The target is a pyridoxamine 5'-phosphate oxidase family protein from Crenobacter sp. SG2303, possibly a single domain of it.

Target sequence: MTTQELYEFIDRHDHAVLASVTPLHTPEAALVGIAVTPELELVFDTSKNSRKYPNIRQNDQVALVIGWVNETTVQYEGEVWEPSAEMVGRYKDVYFAKFPNGRKRESWPDIAYLVVTPKWIRYSDFNHDPAQIVELRLGK

Starting binder, an antibody Fv with a heavy chain (HC) and a light chain (LC), each numbered sequentially: VH: EVQLVESGGGLVQPGGSLRLSCAASGFTISDYYMHWVRQAPGKGLEWVAVIKPKYGSTAYADSVKGRFTISADTSKNTAYLQMNSLRAEDTAVYYCARGMQGYNNVLEYWGQGTLVTVSS VL: DIQMTQSPSSLSASVGDRVTITCRASQDIDGWLAWYQQKPGKAPKLLIYSAIILQSGVPSRFSGSGSGTDFTLTISSLQPEDFATYYCQQLYGYSLTFGQGTKVEIK

Predicted complex (target, then binder):
Amino acid sequence: MTTQELYEFIDRHDHAVLASVTPLHTPEAALVGIAVTPELELVFDTSKNSRKYPNIRQNDQVALVIGWVNETTVQYEGEVWEPSAEMVGRYKDVYFAKFPNGRKRESWPDIAYLVVTPKWIRYSDFNHDPAQIVELRLGK
Amino acid sequence: EVQLVESGGGLVQPGGSLRLSCAASGFTISDYYMHWVRQAPGKGLEWVAVIKPKYGSTAYADSVKGRFTISADTSKNTAYLQMNSLRAEDTAVYYCARGMQGYNNVLEYWGQGTLVTVSS
Amino acid sequence: DIQMTQSPSSLSASVGDRVTITCRASQDIDGWLAWYQQKPGKAPKLLIYSAIILQSGVPSRFSGSGSGTDFTLTISSLQPEDFATYYCQQLYGYSLTFGQGTKVEIK
């Protein structure tokens, strides 16, 4: 599986399960709508009032699961960051290209746009014998 | 040994500008959240700004937003605070602090501070 | 912004006393709270993070408790070196606000 094929797999999925940690490092999971860049960065919006927002502001290490049907899945580990006013426009363009209705939330006072930079990605396809596993390590 | 050394403080007139430096040693600043915290004479602590140098992501207290800019030069292992349009209420000791691994905003290490005085 | 209110603003106590300092948040901040100690002319020092976790090298007479809106720093047996100003800081919101401080004086 090439990087382009991995991008296309992730791009076909509207949602991911995002795992973050509380102050005492207990896990919490939430569903997020995701868009992906060709560099395999993820973009999502969230409310600043959600439980995930303080978690990721305090500990930027996150894990995601993308895809869970047809015996195929992606495991994704990365760092979450909030783009500056100068940078956020291009990430919003990626997000709104995938979720045009998301523009209605852009003016909400509590909306935040977040980017995940990948550190490790594993694609698994269990339709093969042995299973097809592809790993990418991206920065550490 | 982790060390943070602030410099660049001094006397400045209202409306003026200063740039503070925070030279770090014993760690690589691109791996950490770097903060500025200030303390007016005889007063409490006030958080000012934060940067993650790896991504250039920043946040600011409302009291300084639009006037102050936090930045970093990873090649010099140094964080900066550019302070513009200074006011008398900006008079304070300015501390540089490093966040903890796994706790971005927990201020684990502090510098000794540099005094900024804004006065006619 | 989330307001942090410390009580008392100052106190006097004798060596060996149990000292309690409280911090109240204007909204639920879960356990996203740290405590710092500051001696005159010195930078603050981290004591406690996540409301209850003692920083390495901090004496065990210091402890933190609470969650939500009400938090407590306790010194179980006050020592001469503990006279200082103590600050809480909330880490939940966008702005990372401190309480106004509590000055502890030794009688």

Structures and effects alike are computed, not measured: each effect reported here rests on how a structure prediction model rates the interface.

## Candidate 1: LC position 31

The first change is G to N at position 31 of the LC, in CDR-L1. Predicted affinity is essentially unchanged, so the starting design remains the running best. G31 only grazes target P23, while N31 rests against P23 and L24. Nearby HC hydrogen bonds to N59 and Q58 reshuffle, some lost and others gained. Perhaps a polar side chain gains little from two nonpolar neighbors.

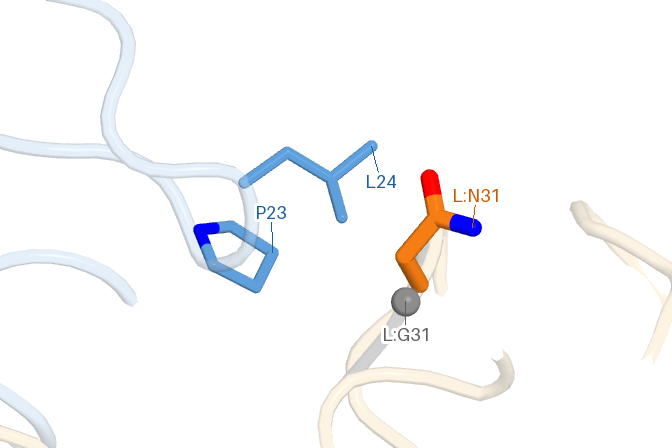
LC G31N, drawn with target residues P23 and L24; the old side chain is gray, the new one orange and the target blue. Throughout, dashed lines are the polar contacts of just the one model drawn; the text goes by what most predictions agree on, which may be fewer bonds.

## Candidate 2: HC position 104 and LC position 52

Two changes come together: N to F at position 104 of the HC, in CDR-H3, and I to L at position 52 of the LC, in CDR-L2. The pair is strongly disfavored by the calculation, and neither is kept. The N104 side chain hydrogen-bonds to the backbone of target R57, and its own backbone pairs with that of Q58. I52 sits against L24. Neither new side chain is placed reliably by the model. Phenylalanine cannot replace asparagine's side-chain hydrogen bond, which may contribute, but the two effects are not separated.

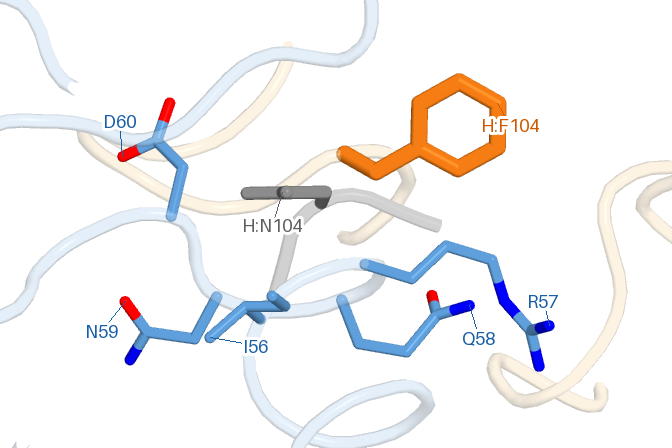
HC N104F, drawn with target residues I56, R57, Q58, N59 and D60.

## Candidate 3: LC position 32

The change is W to F at position 32 of the LC, in CDR-L1. It is predicted to strengthen binding, and F32 joins the running best. W32 touches target T22, P23, P54 and Q58; F32 gives up only T22. Meanwhile HC Y103 now contacts P23 and Q58, and the N104 side chain hydrogen-bonds to the Q58 backbone, although HC N105 and LC L91 each lose a hydrogen bond to Q58. A plausible reading is that the smaller aromatic ring still suits the prolines while leaving its neighbors more room.

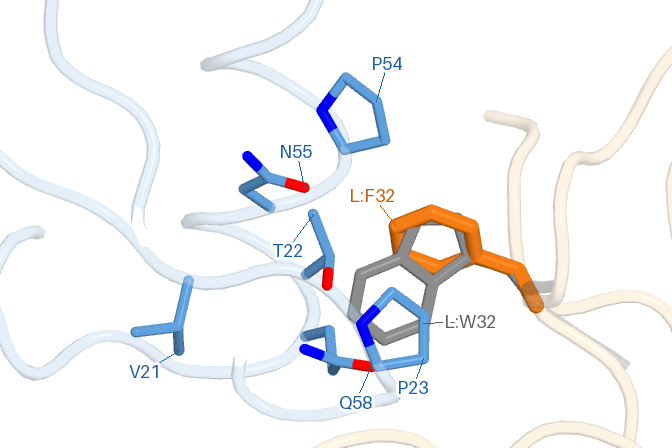
LC W32F, drawn with target residues V21, T22, P23, P54, N55 and Q58.

## Candidate 4: HC position 102 and LC position 32

This candidate combines G to K at position 102 of the HC, in CDR-H3, with F to Y at position 32 of the LC. The modelled interaction stays about as strong as before, and the running best stands. K102 keeps the backbone hydrogen bond to target N59 and adds contact with H25. Y32 keeps the contacts of F32 and adds hydrogen bonds to N55. However, HC Y103 loses its hydrogen bond to the P23 backbone and its contacts with P23 and Q58. Gains and losses may cancel, though the separate effects are unknown.

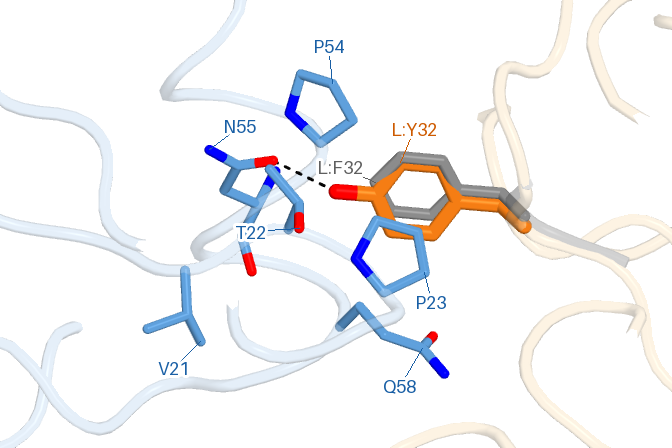
LC F32Y, drawn with target residues V21, T22, P23, P54, N55 and Q58.

## Candidate 5: LC position 53

Here I becomes M at position 53 of the LC, in CDR-L2. The calculation barely distinguishes it from the running best, which is retained. Both side chains lie against target L24, and both are nonpolar, which probably explains why the swap matters so little.

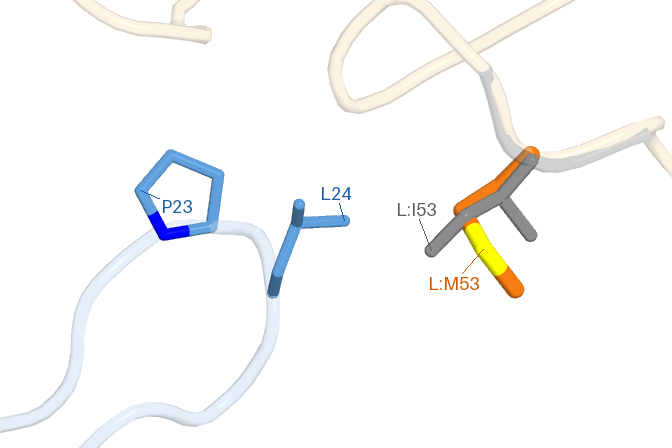
LC I53M, drawn with target residues P23 and L24.

## Candidate 6: HC position 55 and LC position 94

The changes are Y to N at position 55 of the HC, in CDR-H2, and Y to F at position 94 of the LC, in CDR-L3. Together they are predicted to weaken binding, and both are dropped. Y55 hydrogen-bonds to target E79 and also touches W81 and T117; N55 keeps only W81. At position 94, a backbone hydrogen bond to R57 gives way to contacts with K48 and Y53. HC K52 gains a salt bridge with E79, evidently not enough to compensate. Losing a large aromatic side chain beside W81 is a likely cost, but the pair hides each share.

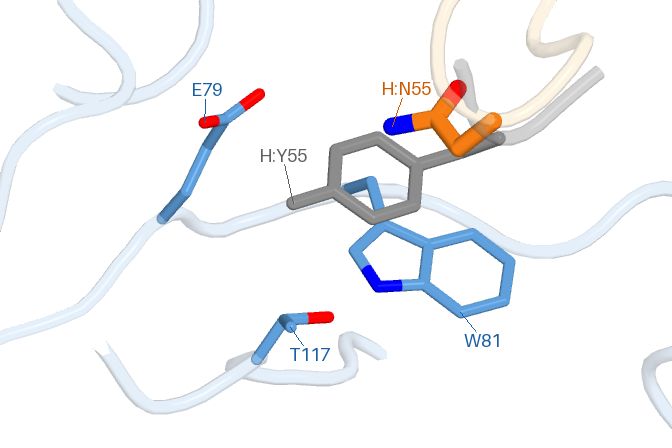
HC Y55N, drawn with target residues E79, W81 and T117.

## Candidate 7: LC positions 31 and 50

Two LC changes arrive together: G to A at position 31 and S to H at position 50, in CDR-L2. The modelled interaction gets much weaker, and the running best is unchanged. A31 touches target L24. H50 keeps serine's hydrogen bond to the P23 backbone and adds one to Q58. The losses are on the HC: Y103 no longer reaches P23, and N104 loses its side-chain bond to the Q58 backbone. The bulkier histidine may disturb these neighbors, though the effects are not isolated.

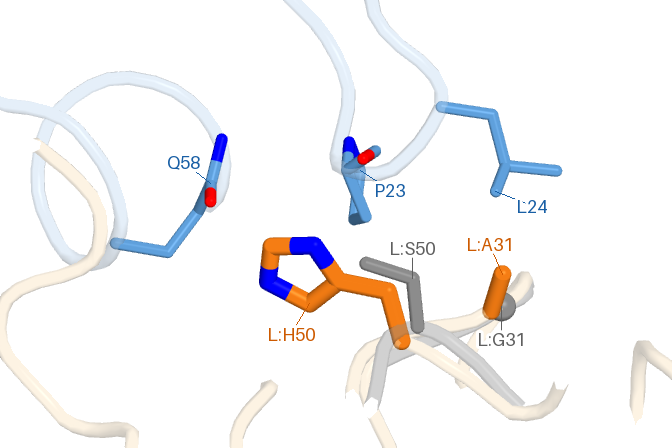
LC S50H and G31A, drawn with target residues P23, L24 and Q58.

## Candidate 8: HC position 59

The change is A to G at position 59 of the HC, in CDR-H2. Predicted affinity hardly moves, and A59 stays. Alanine makes only marginal contact with target R57, and glycine makes none that lasts. With so little contact to begin with, there is probably little to lose.

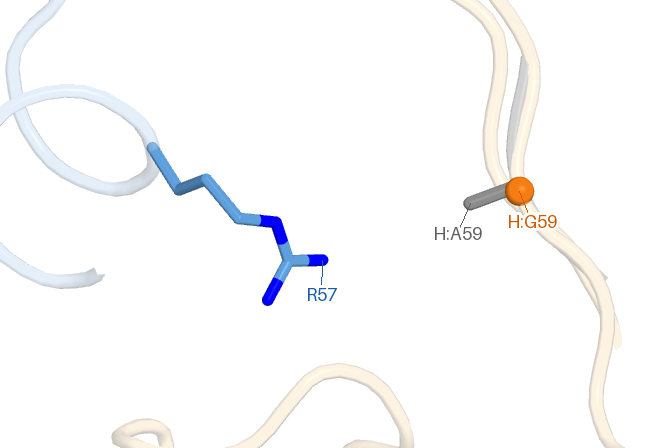
HC A59G, drawn with target residue R57.

## Candidate 9: HC position 104 and LC position 32

N becomes E at position 104 of the HC, alongside F to Y at position 32 of the LC. The combination is disfavored by the calculation and is not carried forward. N104 hydrogen-bonds through its side chain to the backbone of target R57 and Q58. E104 loses both bonds, keeping its backbone pairing and contact with Q58, and it brings a negative charge close to D60. Y32 again bonds to N55, while HC Y103 loses its bond to the P23 backbone. Repulsion between like charges may contribute, but the changes are not separated.

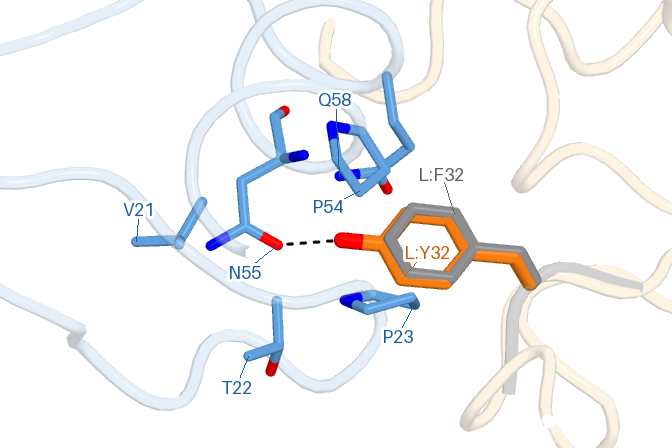
LC F32Y, drawn with target residues V21, T22, P23, P54, N55 and Q58.

## Candidate 10: LC position 32

F to A at position 32 of the LC is tried alone. It is predicted to weaken binding, so F32 remains. Alanine still touches target P23 but no longer P54 or Q58, and HC Y103 loses its contacts with P23 and Q58 along with its bond to the P23 backbone. The side chain is probably too small to fill the space.

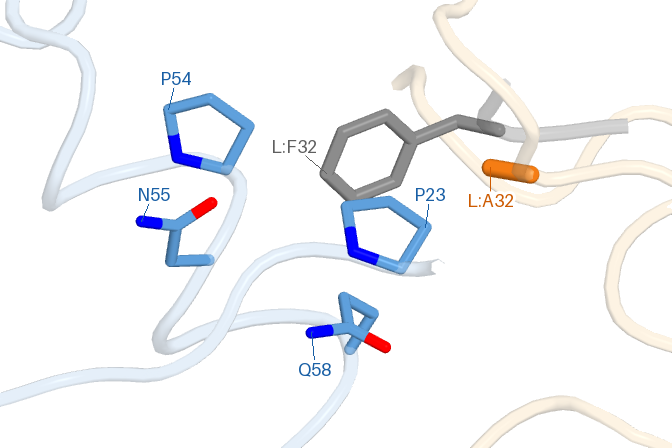
LC F32A, drawn with target residues P23, P54, N55 and Q58.

## Candidate 11: HC position 104 and LC position 32

This pair is N to Q at position 104 of the HC and F to W at position 32 of the LC. Predicted affinity is lower, and the running best holds. The contacts alone do not explain this. Q104 hydrogen-bonds to the backbone of target I56, R57 and D60, and W32 touches more residues than F32; the one listed loss is contact between HC Y103 and Q58. Since tryptophan was already the less favored residue at 32, it may account for part of the drop; the share of Q104 is unknown.

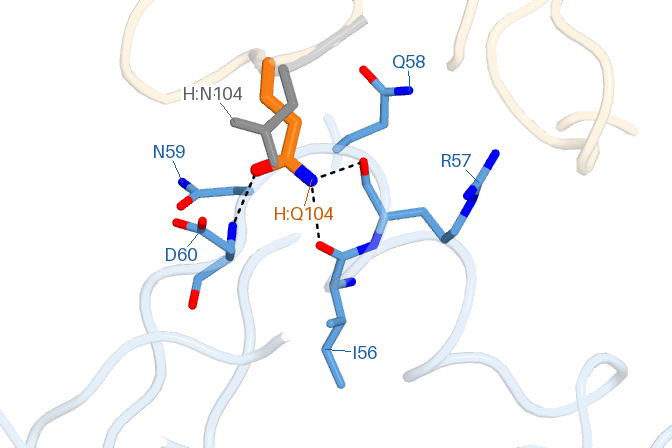
HC N104Q, drawn with target residues I56, R57, Q58, N59 and D60.

## Candidate 12: LC position 32

Now F becomes H at position 32 of the LC, on its own. The modelled interaction gets weaker, and F32 is kept. Histidine touches the same target residues, P23, P54 and Q58, but HC N104 loses its side-chain bond to the Q58 backbone. Histidine is also more polar than phenylalanine, which may suit the prolines less well.

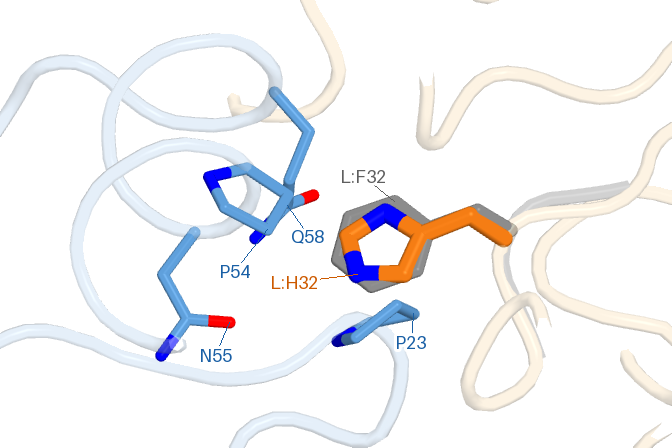
LC F32H, drawn with target residues P23, P54, N55 and Q58.

## Candidate 13: LC positions 30 and 93

The changes are D to R at position 30 of the LC, in CDR-L1, and G to M at position 93, in CDR-L3. Together they are predicted to strengthen binding, and both enter the running best. D30 has no steady target contact. R30 forms a salt bridge with target E28 and hydrogen bonds to N55 and the R51 backbone, despite sitting near the like charge of R51. M93 gives up a backbone hydrogen bond to R57 and only skims N49. The new charge pairing with E28 is a likely source of the gain, though the pair is never split.

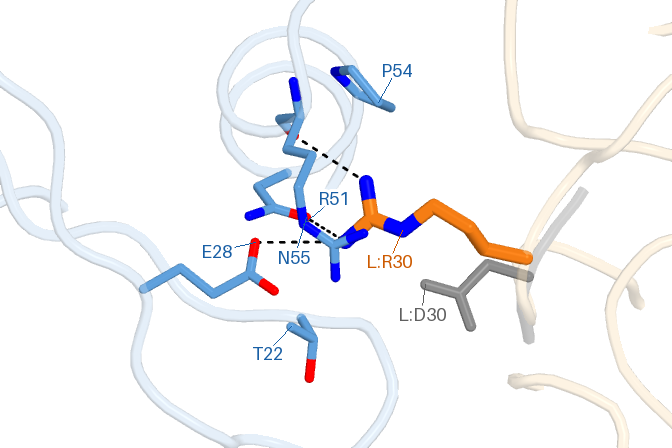
LC D30R, drawn with target residues T22, E28, R51, P54 and N55.

## Candidate 14: LC position 50

The change is S to D at position 50 of the LC. It is heavily disfavored by the calculation, and S50 stays. Serine hydrogen-bonds to the backbone of target P23; aspartate still touches P23 but loses that bond. A negative charge with no listed partner probably adds to the cost.

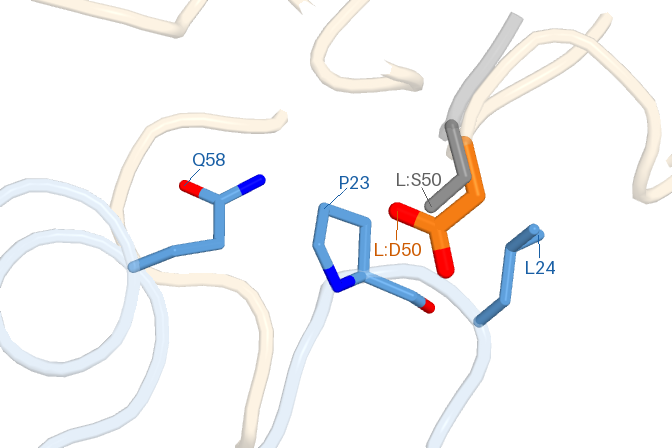
LC S50D, drawn with target residues P23, L24 and Q58.

## The overall best

The best design is the one carrying W32F, D30R and G93M, all in the LC. Its predicted affinity is far higher than that of the starting design.

Final binder: VH: EVQLVESGGGLVQPGGSLRLSCAASGFTISDYYMHWVRQAPGKGLEWVAVIKPKYGSTAYADSVKGRFTISADTSKNTAYLQMNSLRAEDTAVYYCARGMQGYNNVLEYWGQGTLVTVSS VL: DIQMTQSPSSLSASVGDRVTITCRASQDIRGFLAWYQQKPGKAPKLLIYSAIILQSGVPSRFSGSGSGTDFTLTISSLQPEDFATYYCQQLYMYSLTFGQGTKVEIK

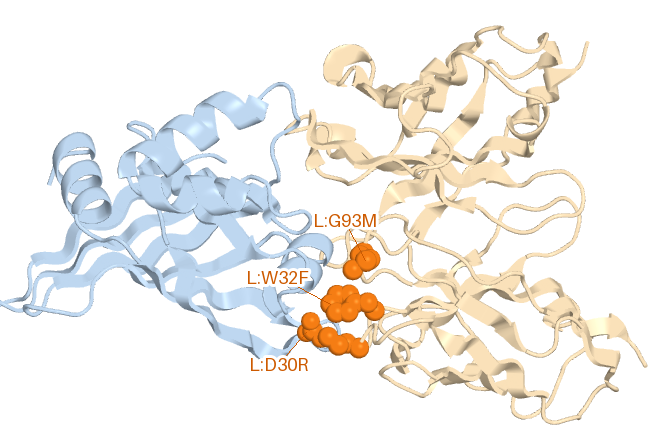
The whole final complex, with the target pale blue, the binder pale orange and the side chains that differ from the start as orange spheres.

## What this target wants from a binder

The predictions favor a phenylalanine at LC 32, against target P23 and P54. Tryptophan, alanine and histidine all fare worse there, while tyrosine appears only in pairs and remains unresolved. LC 50 favors a small, neutral serine bonded to the P23 backbone: aspartate is clearly disfavored, and histidine is doubtful because it came with a second change.

Acidic patches invite positive charge. HC K52 pairs with D60 and HC K54 with E79, though neither lysine was varied. R30 on the LC, facing E28, looks promising but was tested only alongside M93.

HC 104 seems to want asparagine, bonded to the backbone of R57 and Q58. Phenylalanine, glutamate and glutamine all appear in weaker candidates, each with a partner change. Tyrosine at HC 55, beside E79 and W81, looks worth keeping, with the same caution. HC Y103, which contacts P23, H25 and Q58, was never changed itself, but several weaker candidates disturb it.

LC 53 accepts either isoleucine or methionine against L24, and HC 59 tolerates glycine, so neither offers much to gain from the swaps tried. The main things to avoid are negative charge at LC 50 and, more tentatively, near D60, as well as the loss of the mid-sized aromatic ring at LC 32.